Designing a minibinder for a bacterial response regulatory domain

The target is a bacterial protein containing a response regulatory domain, and the sequence shown may be just one domain of it. Its site is a largely hydrophobic surface of helices and loops, with charged residues at the rim.

Target sequence: METSPKSILIIDDEEAIVLLLTTIFGLYGYTSHSCTQPLHAFRMAEELKPDLIILDIAMPEKDGYEICVELKASPSTRNIPIIMLTALALNQDRRKGLEAGADGFVFKPFDPQVVMAEIGRLLS

Starting binder, 88 residues: QEEEELSIDEKVEALFELLAIYSLLPAEAKKVLKKIIERDDEDGREVLEEILSYLVNVPPSERRFLAELLSEVLERFEEAIDEEEEER

At the start, binder helix 1 lays V12, L15, F16, L18 and L19 across a target patch that includes L20, I24, Y28 and F110, while binder Y22 hydrogen-bonds to target E14. Binder helix 2 adds K34, I37 and E38. Every structure and outcome here is a computed prediction, not a laboratory measurement. Each candidate is compared with the parent, the best design so far.

What does I8F, early in binder helix 1, do? The candidate ranks higher and becomes the parent. Isoleucine has no lasting contact with the target, whereas phenylalanine rests against target L27 and Y28, and binder V12 gives up L27. The longer, flat side chain probably covers this hydrophobic edge more fully.

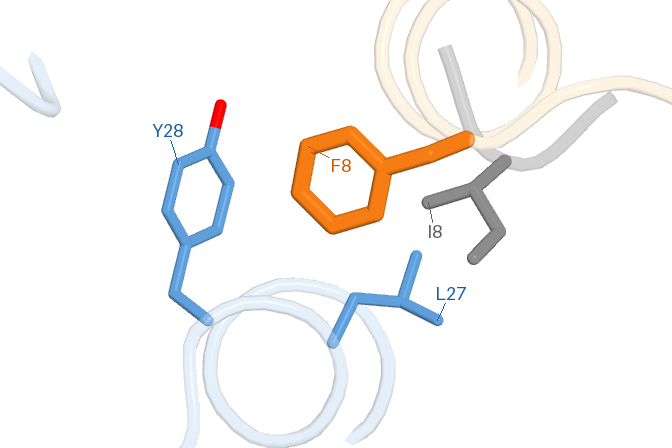
I8F beside target L27 and Y28, with the old side chain gray, the new one orange and target residues blue. Here and below, any dashes link polar atoms that lie close in one sampled model; the discussion ignores those that don't recur across predictions.

How do L15M and L19E in helix 1 fare with I37V in helix 2? They score far below the parent and are dropped, with no reliable placement for the binder. In the parent, binder L15 meets target T23 and I24, binder I37 meets target L19 and L20, and binder L19 sits among target I17, L20, L21 and F110. Burying glutamate's charge there is a likely cost, though no swap is isolated.

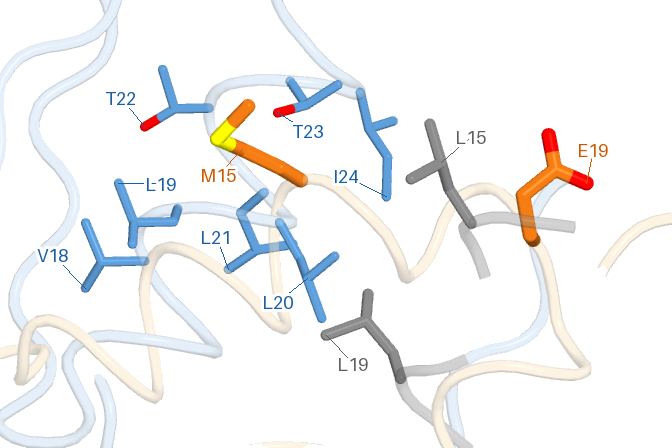
L19E and L15M, overlaid on the parent's pose, near target L20, L21, T23 and I24.

Does N57G, in a binder loop, matter? It is predicted to be harmless, ranking about level, and the parent stays. Neither residue keeps any contact with the target.

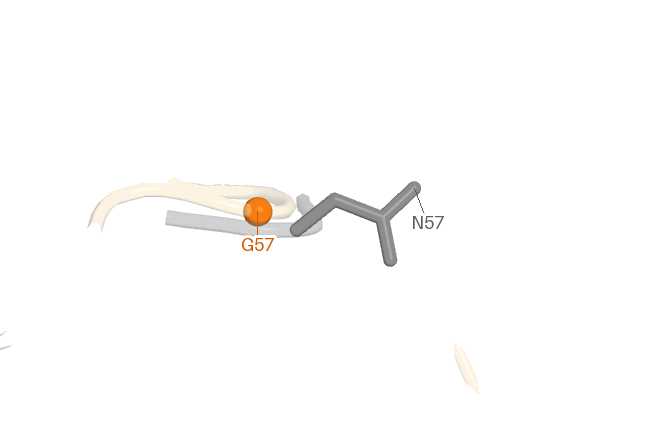
N57G, with no target residue close enough to draw.

What follows from reversing a charge in helix 2 with E38R? The modelled interaction gets weaker, and the swap is discarded. Binder E38 touches target L19 and lies near the like charge of target E15, so arginine looks attractive. Yet the pose becomes uncertain, and the contacts do not explain why.

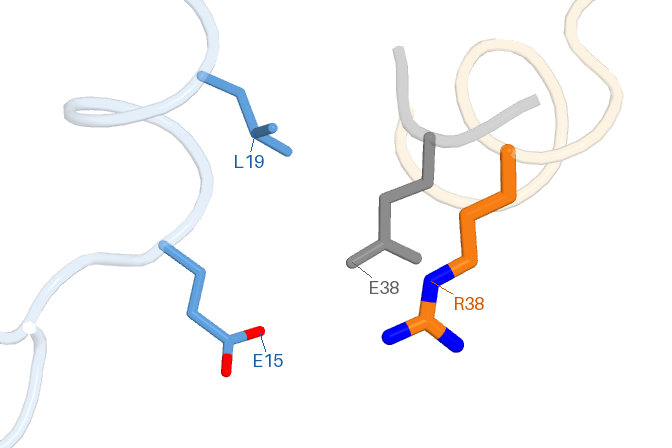
E38R, overlaid on the parent's pose, near target E15 and L19.

What about F8I, L18M and Y22E, all in helix 1? The candidate is greatly inferior by the score, cannot be placed with confidence, and is set aside. It undoes the earlier gain and alters binder L18, which lies against target L20. It also replaces the tyrosine covering target E14, A16 and I17 with an acid that E14 may repel.

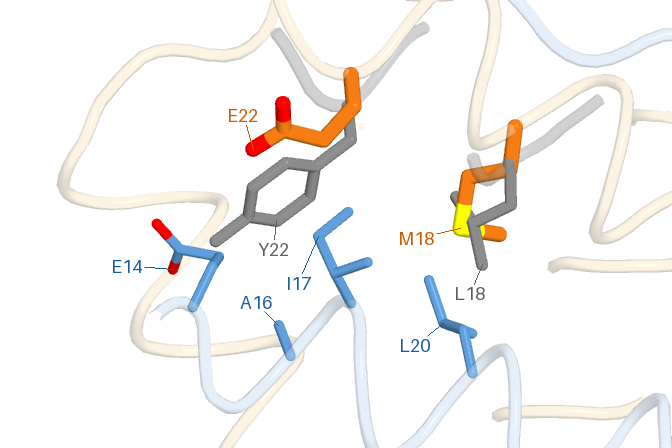
Y22E and L18M, overlaid on the parent's pose, near target E14, A16, I17 and L20.

Where do F16L and L19Y in helix 1, plus E38K in helix 2, leave the binder? It ranks far lower, with an unresolved pose, so the parent stands. The parent's F16 nestles among target I24, F110, P112 and V115. Leucine may underfill that space, tyrosine may crowd the neighboring patch, and lysine repeats the charge reversal at binder position 38.

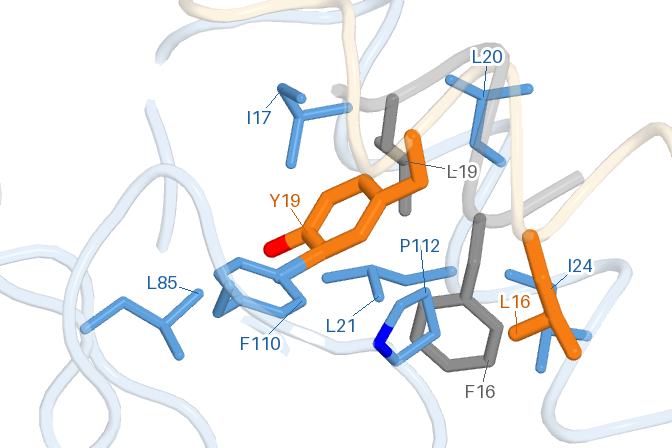
L19Y and F16L among target residues including I17, L21, I24 and F110.

How does helix 1 take F8Y with A20P? The pair is predicted to be very harmful and is not kept. No dependable pose emerges to show how tyrosine meets the target. Binder A20 only grazes target P109, but proline lacks a backbone hydrogen-bond donor and could distort the main interface helix.

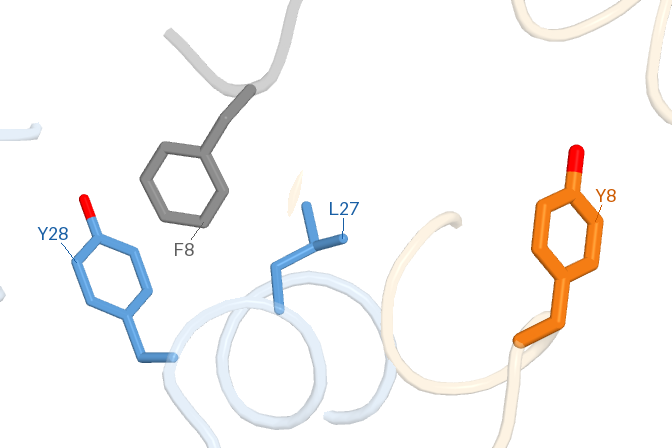
F8Y, overlaid on the parent's pose, beside target L27 and Y28.

What happens with A20N in helix 1, and A27K and K34R in helix 2? This candidate scores above the parent and replaces it. Binder N20 now lies against target P109 and F110 and hydrogen-bonds to the F110 backbone. Binder position 27 stays out of contact, and R34 keeps lysine's salt bridge to target E15. The new hydrogen bond is a plausible cause, but the swaps are not separated.

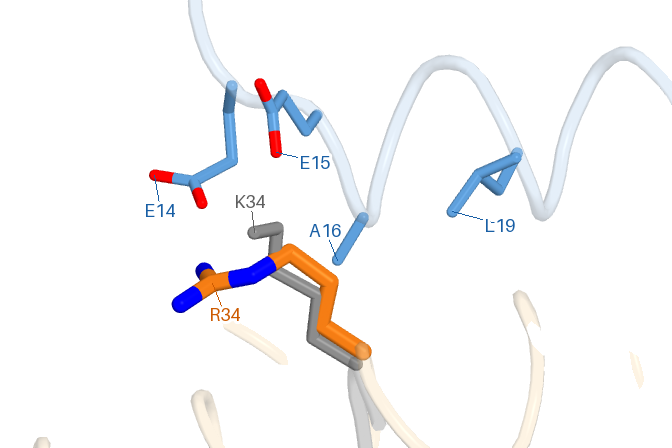
K34R near target E14, E15, A16 and L19.

What is the effect of E3F in the binder's opening loop, with V73L and F77M in helix 4? The candidate is superior by the score, and all three carry forward. None of these positions holds a target contact before or after, while binder V12 loses target P112 and binder R34 loses its bridge to target E15. The contacts leave this gain unexplained.

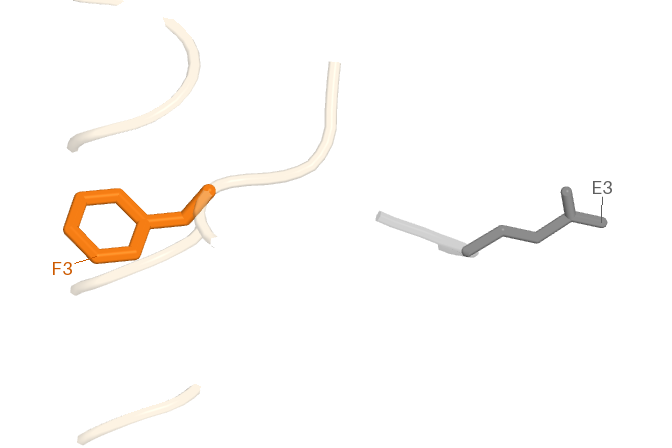
E3F, with the old binder overlaid on the new pose and no target residue close enough to draw.

How do F8Y, I37V and the helix 4 swap R63L compare with the parent? They rank far lower and are dropped. Binder Y8 hydrogen-bonds to the backbone of target L27 but loses target Y28. The shorter V37 no longer reaches target L19 and L20, and L63 loses arginine's faint touch on target P109. Lost hydrophobic contact may outweigh the added bond.

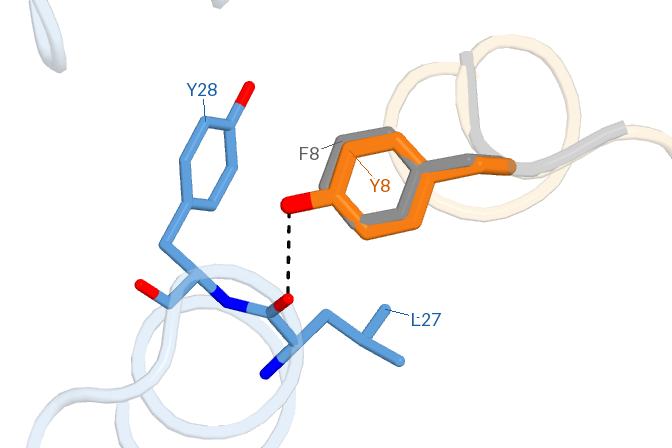
F8Y beside target L27 and Y28.

What comes of N20Y in helix 1 with E38V in helix 2? The modelled interaction gets much weaker, so neither is kept. Tyrosine still touches target P109 but loses the bond to the F110 backbone, consistent with that bond being useful. Valine contacts target E15 instead of L19, and binder I37 gains target A16. Either swap could be responsible.

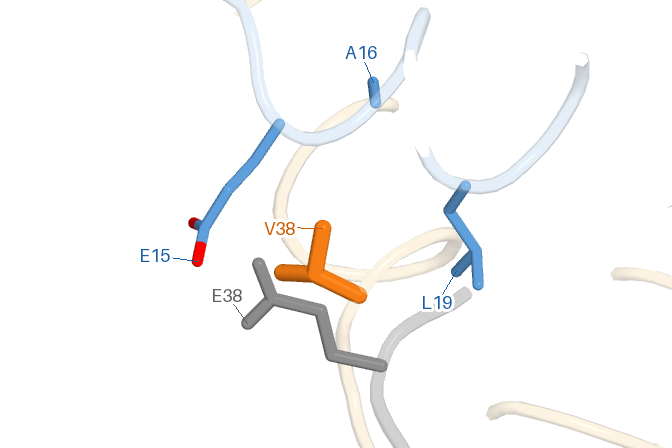
E38V near target E15, A16 and L19.

Where does a binder with F8A, L18W and R34A land? It scores far below the parent, which stays. Binder A8 cannot reach target L27 or Y28, although binder V12 regains L27. W18 meets target L20 as leucine does, and A34 loses a light brush with target E14 and A16. Binder L19 also loses target L21, and binder I37 loses target L20, perhaps because the bulky tryptophan shifts the fit.

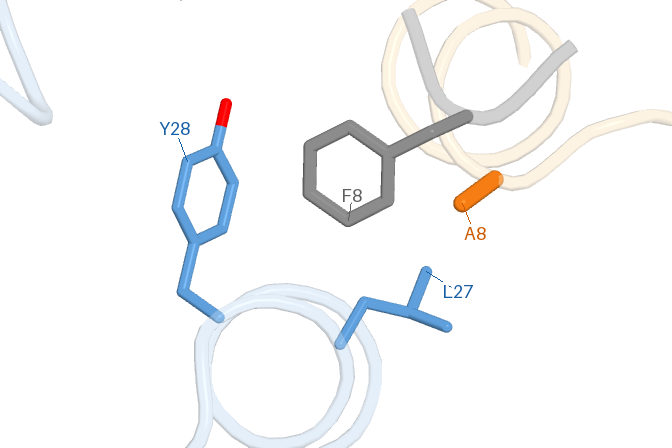
F8A beside target L27 and Y28.

What do F8L, L15I and F16Y do to helix 1? Together they are predicted to be very harmful and are discarded. Binder L8 keeps target L27 but loses Y28, I15 adds target L20, and Y16 retains phenylalanine's neighbors. Binder Y22 loses its hydrogen bond to target E14. Those losses, or the new hydroxyl in a hydrophobic pocket, could account for the fall.

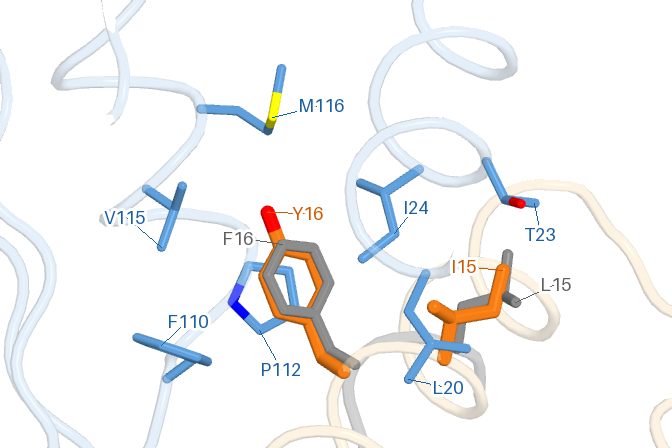
F16Y and L15I among target residues including L20, I24, F110 and V115.

How about S23E in helix 1 with I37L in helix 2? The pair is predicted to be helpful and gives the new parent. Where serine has no lasting contact, binder E23 forms a salt bridge with target K108. Binder L37 keeps target L19 and L20 and adds A16. Both charge pairing and a closer hydrophobic fit may contribute.

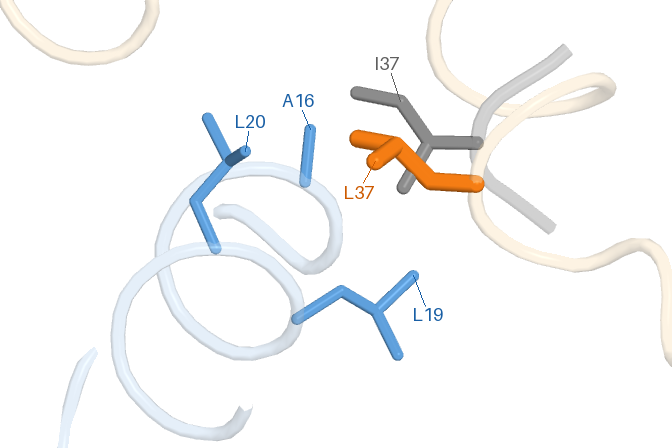
I37L against target A16, L19 and L20.

What if the binder takes L19A and L37F together? The candidate ranks about level, and the parent is retained. Alanine keeps target F110 but loses I17, L20 and L21. F37 has the same partners as L37, and binder R34 gains a salt bridge with target E14. The larger ring or new bridge may compensate, or binder position 19 may need less bulk than its contacts suggest.

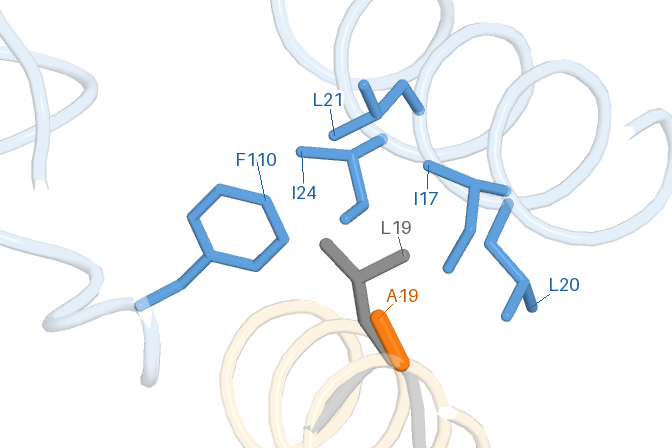
L19A near target I17, L20, L21, I24 and F110.

How do F16I and Y22T in helix 1 fare with R63K in helix 4? They are far inferior by the score and are dropped, with the binder's placement left uncertain. Binder R63 only skims target P109, so the likelier cause is the loss of the rings, F16 beside target F110 and Y22 beside target E14. Short, branched side chains probably cannot fill those spaces.

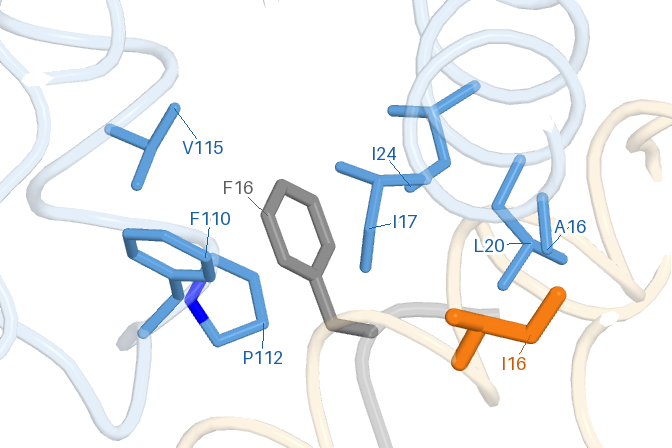
F16I, overlaid on the parent's pose, near target I24, F110, P112 and V115.

The best design overall carries E3F, I8F, A20N, S23E, A27K, K34R, I37L, V73L and F77M. It ranks far higher than the start, and its interface is predicted with confidence.

Final sequence: QEFEELSFDEKVEALFELLNIYELLPKEAKKVLRKILERDDEDGREVLEEILSYLVNVPPSERRFLAELLSELLERMEEAIDEEEEER

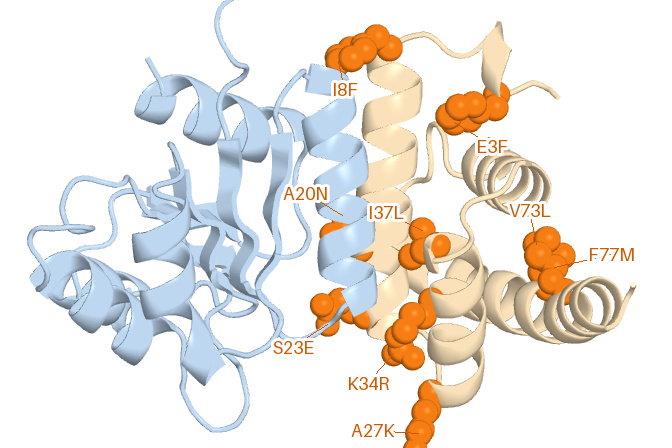
The final complex, with the target pale blue, the binder pale orange and side chains that differ from the start as orange spheres.

For this target, the predictions favor a hydrophobic helix face on the binder, with F8 against target L27 and Y28 and F16 among target I24, F110, P112 and V115. Only F8 has its benefit isolated by a single swap. Binder leucines at 15, 18, 19 and 37 cover the rest of the patch, though alanine at 19 is tolerated alongside phenylalanine at 37. At the rim, the favored design pairs binder N20 with the target F110 backbone, binder Y22 with target E14, and binder E23 with target K108.

The predictions disfavor arginine at binder position 38. Less certainly, because the swaps come in groups, they argue against shrinking the rings at 8, 16 and 22, adding a hydroxyl at 8 or 16, placing glutamate or tyrosine at 19, putting proline or tyrosine at 20, and shortening 37 to valine.